Mutating an antibody Fv against a Mucorales NAD(P)-binding protein

The starting design is an antibody Fv set against helices, strands and a loop of its target, an NAD(P)-binding protein from Mucorales. All structures and binding effects here are computed, not measured.

Target: MTGQRLSGKVAIVTGAASGIGFETAVLFAKEGAKVVCADLNEEGTKRTVAKIAEIVGKEGTSVPFKVDVSKEAEVKALVDKAVDTFGKGYRKETRAGKH

Starting design: VH: EVQLVESGGGLIQPGGSLRLSCVVSGFKIDYYAFSWIRQAPGKGLEWVSVIRVLGKTSYADSVKGRFTISRDSSQNTLYLQMNSLRAEDTAVYYCARILASTMAWGQGTLVTVSS VL: DIQMTQSPSPLSASVGDRVTITCQASQDIGNDLNWYQQKPGKAPKLLIHDINRLSAGVPSRFSGSGSGTDFTFTISSLQPEDIATYYCQQLDVYRTTFGGGTKVEIK

Modelled complex:
């Protein structure tokens, strides 16, 4: 059972590979958001994406993204990737983790 | 730019084997789930197989035990190994990336199985 | 597996007619219902995703509606270039399934 409070939204979650970021990414996806799971730990982001697919019951509602948030150019690439991946029709939301 | 390009189709006799390739560009293949979808001449679309982000696979009953989906992340390429081919496997085969409740499709490659 | 039952198949209509195609899922699929157009010799083209959202560049005469298990695709005024086969699709986590297709022909 998934809620729909975030249907039509795109969320960028940093620190998504573990801890609070992981839990935030899962929660947002359960509420209908499309989620970019961002972390320096690339393999961890893939695990979070796979877990979201299992919980939500479908593929493709989230994508992994490797990022070092201390680097401004990489943070810009993350934002650009979110738009390119999920389209201009979704609103952006940034939650949890480091920014 | 997202692109998927299938290749490896051709004419083969029943009982033979073929390996289809799907080269992807514009994204990393292991970030997404992928399916093979086929269409026999004059018929509808039929799901064949999927490979998930962490590599788990599933198959349609009609191809289980004969077909194997795999990928090579270093070559950014998806594969479909087709063994013990039958006339009813004749179809155009498409690879497709699953994203945001939709699929991005390649142009397809034709496999003809006849004696 | 989620079965998709599509009707009618085939369908003949005149230019200017309203064309309606239905699709029924064997269980509730939420909003995960897409419609494709396929012309001979070409790959399927996504027209509508998430029940009623038109893909970029798709003419407004195409629309979709429905919920739960029952879905409808409509061409408000059939044009000659709309001769094609139309498919519904549901997206499952592990596998997708398609309706059997509706070939639309001009009388």

Each chain is numbered sequentially. Binder residues are marked VH or VL, and unmarked residues are the target's. CDR-H1 and CDR-H2 lie along the helix bearing Glu42 and Lys46, CDR-H3 reaches Thr85 and Phe86, and both chains meet the loop from Gly57 to Gly60. Each round mutates the incumbent, the best design so far.

Is VH Lys28His, which replaces a CDR-H1 salt bridge to Glu42, an upgrade? No, it's a predicted downgrade. The histidine finds no steady partner, probably being too short and too weakly charged to stand in for lysine.

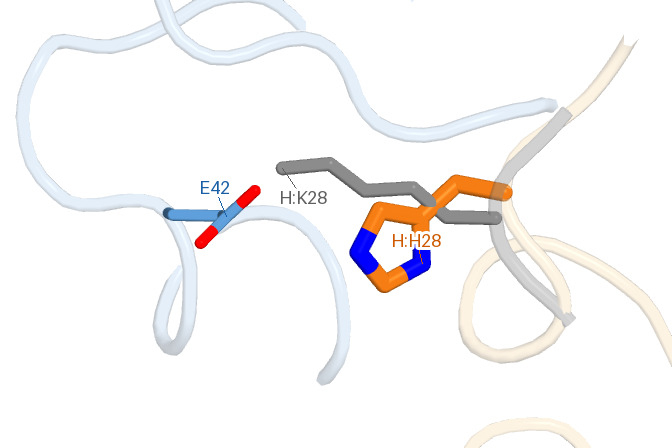
VH Lys28His beside Glu42, with the old side chain gray, the new one orange and the target blue. Here and below, any dashes link polar atoms that lie close in one sampled model; only those that persist from model to model count as bonds in the text.

Would VL Val93Tyr mature affinity, given that this CDR-L3 valine packs against Gly57, Lys58 and Glu59 and shares a backbone hydrogen bond with Gly57? No, predicted affinity stays flat. Tyrosine keeps that bond and packs against Ala53 and Gly57, apparently an even trade.

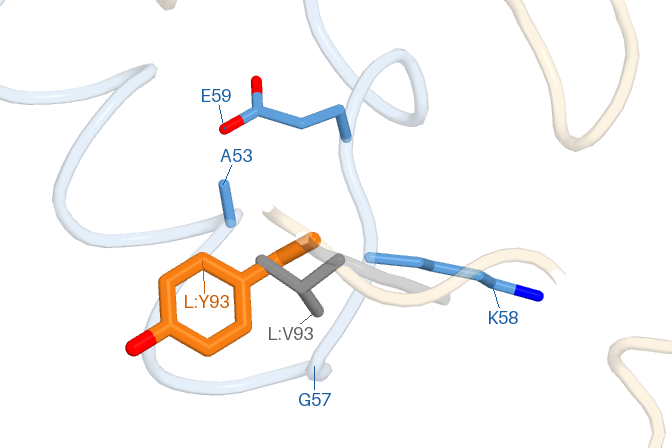
VL Val93Tyr with Ala53, Gly57, Lys58 and Glu59.

Does VH Arg52His weaken binding, where the CDR-H2 arginine lies against Glu59 in a salt bridge? Yes, it is predicted to. Histidine still touches and hydrogen-bonds to Glu59, but likely cannot replace the charge pairing.

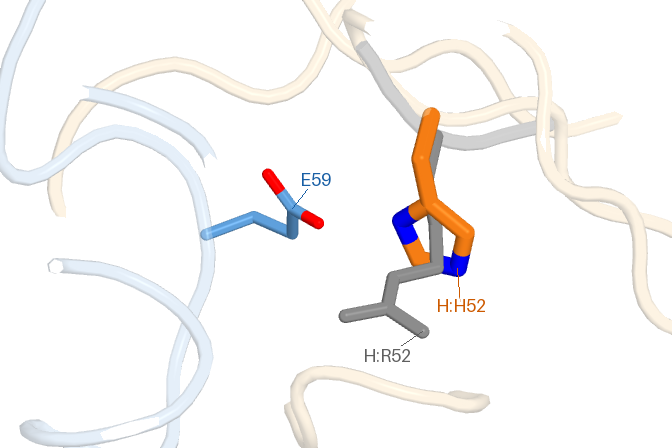
VH Arg52His with Glu59.

Is VH Tyr32Phe + Leu54Tyr + Ser101Trp an upgrade? The tyrosine rests on Val63, the leucine on Lys46, Arg47 and Ala50, and the serine grazes Lys58. No, it's a large predicted downgrade. No reliable pose emerges, so contacts cannot explain it, though added bulk is a suspect.

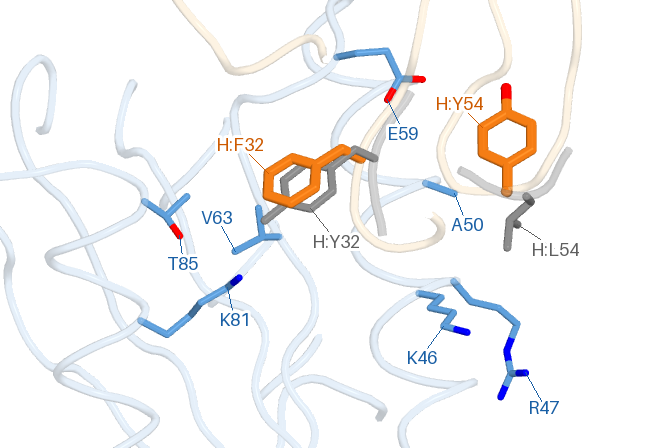
VH Leu54Tyr and Tyr32Phe with Lys46, Arg47, Ala50, Glu59, Val63, Lys81 and Thr85.

Would VH Asp30Ser + VL Asp32Phe + VL Val93Tyr mature affinity? The aspartates form salt bridges with Lys46 and Lys58 respectively, and the valine sits on the target loop. No, it erodes predicted affinity. The serine hydrogen-bonds to Lys46, the phenylalanine packs against Lys58, and the tyrosine only brushes Gly57. VL Asp50 takes over the bridge to Lys58, so the unreplaced one to Lys46 may be the cost.

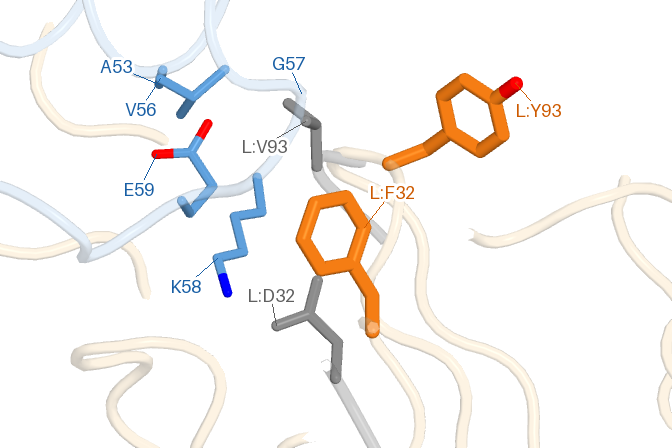
VL Val93Tyr and Asp32Phe with Ala53 and Val56 through Glu59.

Does VH Tyr32Phe alone, at the CDR-H1 contact with Val63, weaken binding? No, it strengthens predicted binding and becomes the incumbent. The ring now also reaches Thr85, and new backbone hydrogen bonds join VH Gly26 to Lys81 and VH Ala100 to Glu59. Shedding the hydroxyl probably suits this largely nonpolar spot.

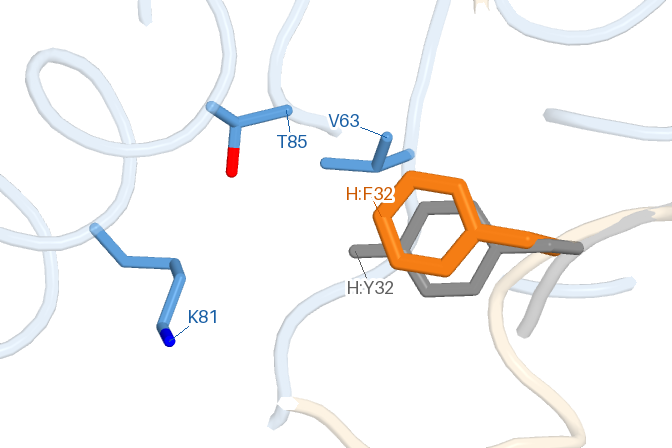
VH Tyr32Phe with Val63, Lys81 and Thr85.

Is VH Ile98Lys + VL Asp50Ile + VL Asp92Ala an upgrade? The CDR-H3 isoleucine packs against Glu59, while the aspartates skim Lys58 and Gly57 respectively. No, it's a large predicted downgrade. The lysine touches Glu59 without a salt bridge, VL Ile50 has no steady contact, and VH Ala100 loses its hold on Glu59 and Thr61. Adding an unpaired charge and removing an acid near Lys58 could both hurt.

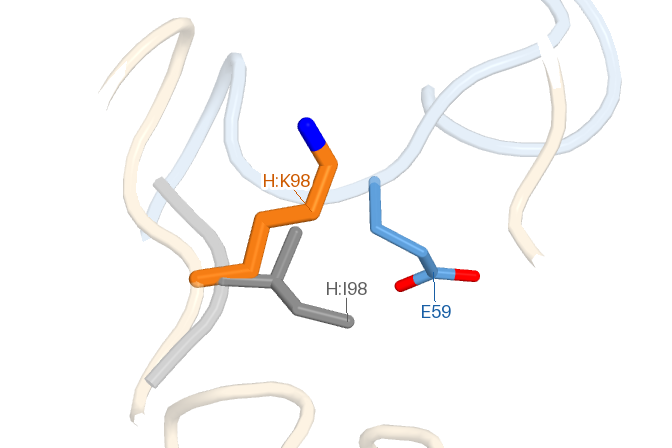
VH Ile98Lys with Glu59.

Would VH Tyr31Arg + VH Phe32Glu + VL Arg53Tyr mature affinity? VH Tyr31 hydrogen-bonds to Glu42 and also covers Lys46, Pro64 and Phe65; VH Phe32 touches Val63 and Thr85; VL Arg53 has no steady partner. No, predicted affinity erodes sharply. The pose shifts, and VH Arg31 pairs with Glu42 while VH Lys28 loses that bridge. Packing thins, and the glutamate lies against nonpolar Val63, suggesting that charges substitute poorly for these rings.

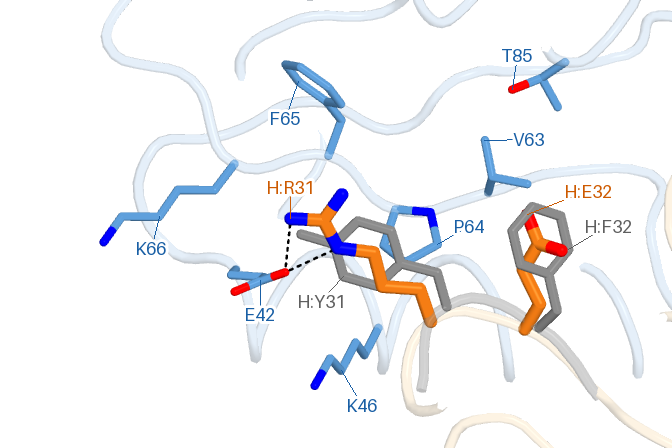
VH Tyr31Arg and Phe32Glu with Glu42, Lys46, Val63 through Lys66, and Thr85.

Does VH Gly26Arg + Val53Ala + Leu54Tyr weaken binding? The glycine's backbone bonds to Lys81, the valine touches Lys46, and the leucine lies on Lys46, Arg47 and Ala50. Yes, predicted binding falls steeply, with no trustworthy pose to explain why. VH Leu54Tyr is shared with the earlier round that lacked a pose, which implicates it without proof.

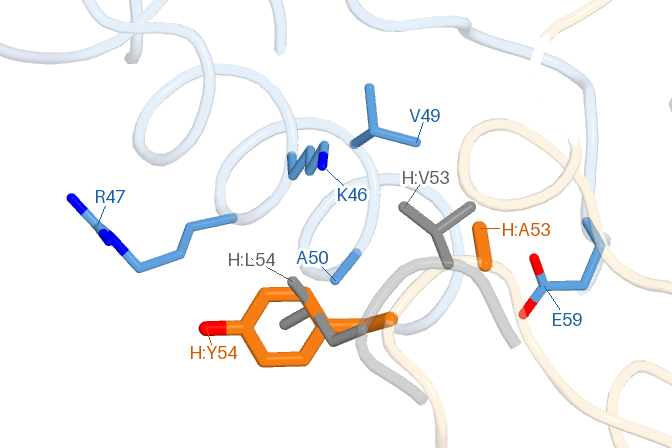
VH Leu54Tyr and Val53Ala with Lys46, Arg47, Val49, Ala50 and Glu59.

Is VH Ser101Asn + VL Gly30Arg + VL Leu91Asn an upgrade? The CDR-H3 serine now hydrogen-bonds to Lys58, and neither VL residue has a steady contact. Yes, it's a predicted upgrade, and all three carry forward. VH Asn101 bonds to the backbone of Phe86, VL Arg30 bonds to that of Val56, and VL Asn91 grazes the target loop. VL Asp50 also pairs with Lys58, and VL Arg53 bonds to Ser7. The wider polar network may explain the gain, but no single mutation can be credited.

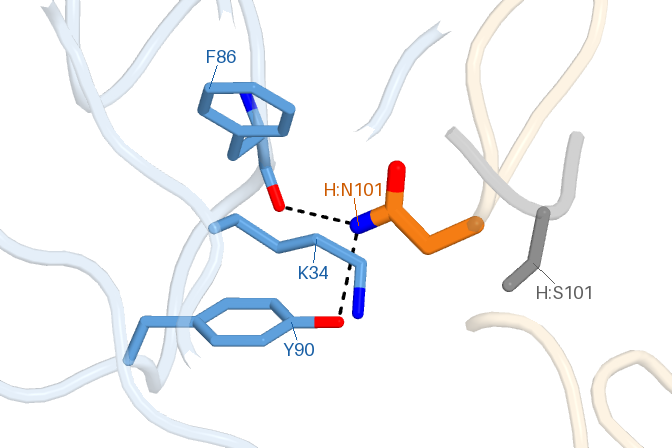
VH Ser101Asn with Lys34, Phe86 and Tyr90, the old binder laid onto the new pose.

Would VH Asn101Asp + VL Arg30Lys + VL Arg95Ser mature affinity, when the first two replace those partners of Phe86 and Val56 and the third has no steady contact? No, predicted affinity stays flat, and the incumbent stands. Both hydrogen bonds disappear, so they may matter less than they seemed to.

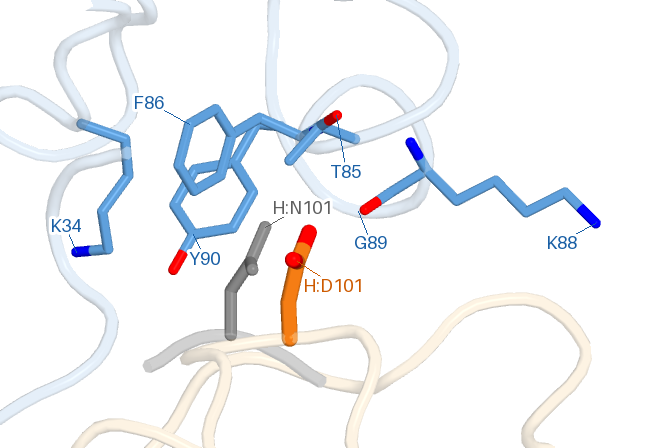
VH Asn101Asp with Lys34, Thr85, Phe86 and Lys88 through Tyr90.

Does VH Leu54Phe + VL Arg53Ser + VL Val93Ala weaken binding? The leucine lies on Lys46, Arg47 and Ala50, the arginine bonds to Ser7, and the valine spans Ala53 and Gly57 through Glu59. Yes, by a wide predicted margin. The pose shifts: the phenylalanine misses Ala50, the serine loses Ser7, and the alanine keeps only Lys58. CDR-H3 also sheds contacts, so the harm is probably spread out.

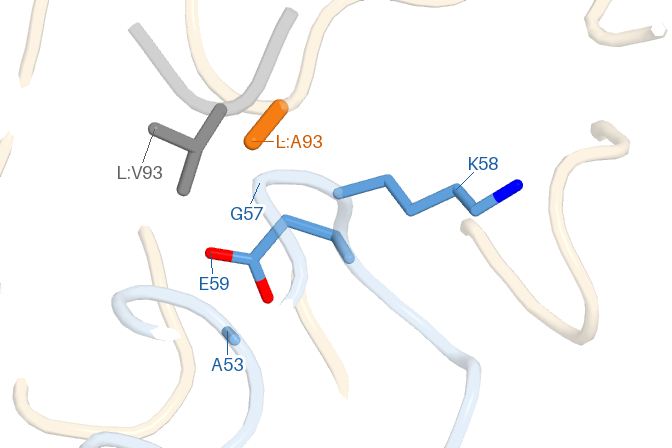
VL Val93Ala with Ala53, Gly57, Lys58 and Glu59.

Is VH Thr102Ser + VL Asp32Phe + VL Val93Tyr an upgrade? The threonine grazes Thr85, the CDR-L1 aspartate pairs with Lys58, and the valine holds the target loop. Yes, it's a predicted upgrade and the new incumbent. The phenylalanine covers Gly57 and Lys58, while the serine and tyrosine make only glancing contact. The same VL pair lost ground alongside VH Asp30Ser, so keeping that aspartate, or the mutations adopted since, may make the difference.

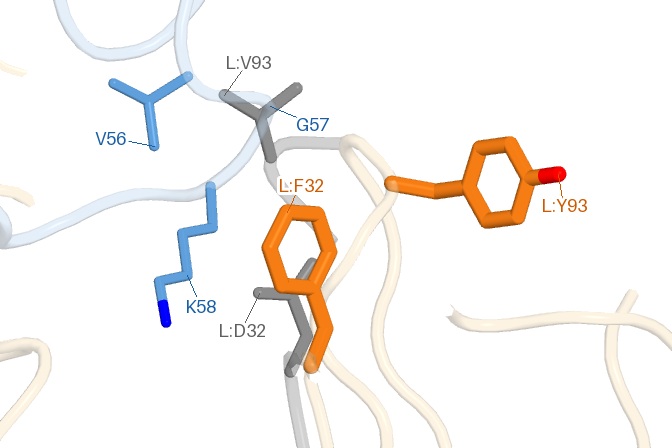
VL Val93Tyr and Asp32Phe with Val56, Gly57 and Lys58, the old binder laid onto the new pose.

Would VL Phe32His, swapping the ring over Gly57 and Lys58, mature affinity? No, predicted affinity stays flat, so phenylalanine remains. Histidine keeps the packing and bonds to the backbone of Val56 and Gly57, perhaps offset by the loss of a salt bridge between VH Lys56 and Glu54.

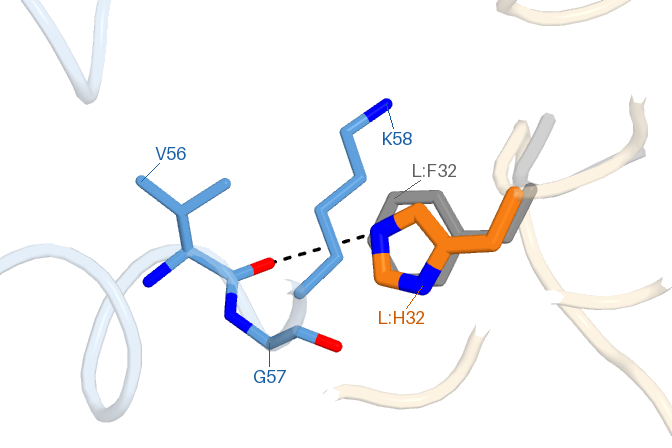
VL Phe32His with Val56, Gly57 and Lys58.

Does VH Lys56Arg, at that CDR-H2 bridge to Glu54, weaken binding? No, predicted binding looks unaffected, and lysine stays. Arginine hardly reaches Glu54, suggesting the bridge contributes little.

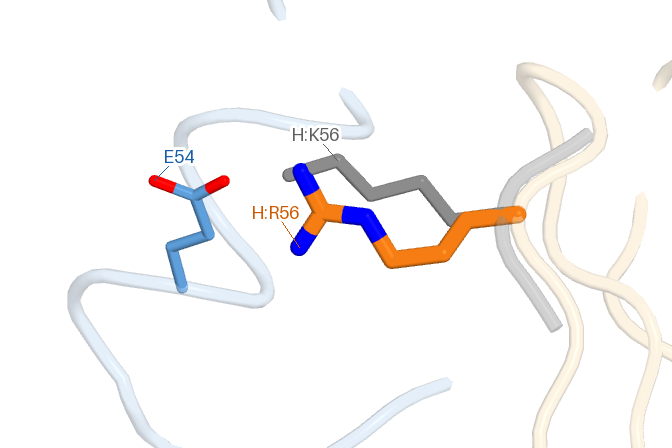
VH Lys56Arg with Glu54.

Is VL Phe32Leu + Asp50His + Tyr94Phe an upgrade? The phenylalanine covers Gly57 and Lys58, the CDR-L2 aspartate bridges Lys34 and Lys58, and the tyrosine has no steady partner. No, it's a large predicted downgrade. Leucine loses Gly57, histidine offers only a hydrogen bond to Lys58, and VL Phe94 touches Glu59. Leaving both lysines without their acid is a plausible cause, though not an isolated one.

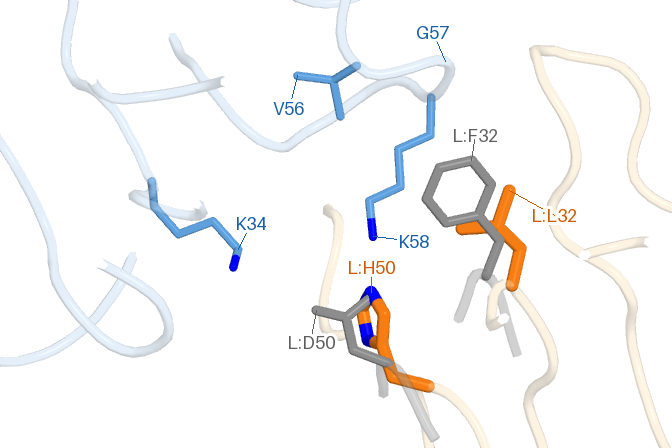
VL Phe32Leu and Asp50His with Lys34, Val56, Gly57 and Lys58.

The best design overall carries VH Tyr32Phe + Ser101Asn + Thr102Ser and VL Gly30Arg + Asp32Phe + Leu91Asn + Val93Tyr. It is predicted to bind far better than the start, through a confidently modelled interface.

Its sequence: VH: EVQLVESGGGLIQPGGSLRLSCVVSGFKIDYFAFSWIRQAPGKGLEWVSVIRVLGKTSYADSVKGRFTISRDSSQNTLYLQMNSLRAEDTAVYYCARILANSMAWGQGTLVTVSS VL: DIQMTQSPSPLSASVGDRVTITCQASQDIRNFLNWYQQKPGKAPKLLIHDINRLSAGVPSRFSGSGSGTDFTFTISSLQPEDIATYYCQQNDYYRTTFGGGTKVEIK

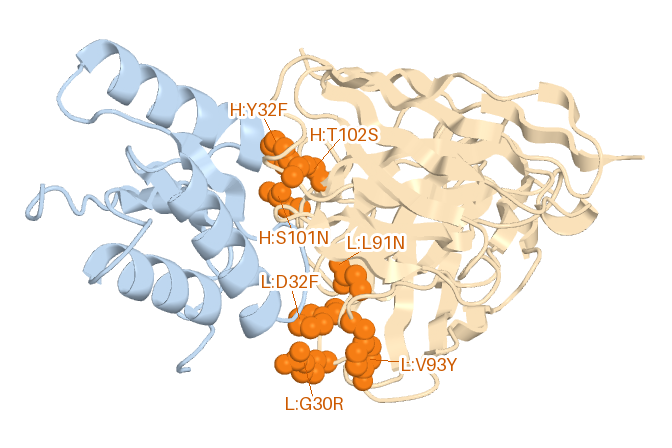
The final complex, target pale blue and binder pale orange, with side chains changed from the start as orange spheres.

What does this target want from a binder? The predictions favor positive side chains facing Glu42 and Glu59, supplied by VH Lys28 and VH Arg52, and phenylalanine at VH 32 against Val63. Single mutations support all three. Evidence from combined mutations favors acids at VH 30 for Lys46 and VL 50 for Lys34 and Lys58, tyrosine at VH 31, and aliphatic packing from VH Leu54 and VH Ile98. Phenylalanine or histidine suits VL 32 over Gly57 and Lys58, while VH Leu99 and VH Ala100 seat CDR-H3 between Gly60 and Phe86.

The predictions argue against histidine in place of the key charges and, less firmly, against aromatic rings at VH 54 or charges at VH 31, 32 and 98.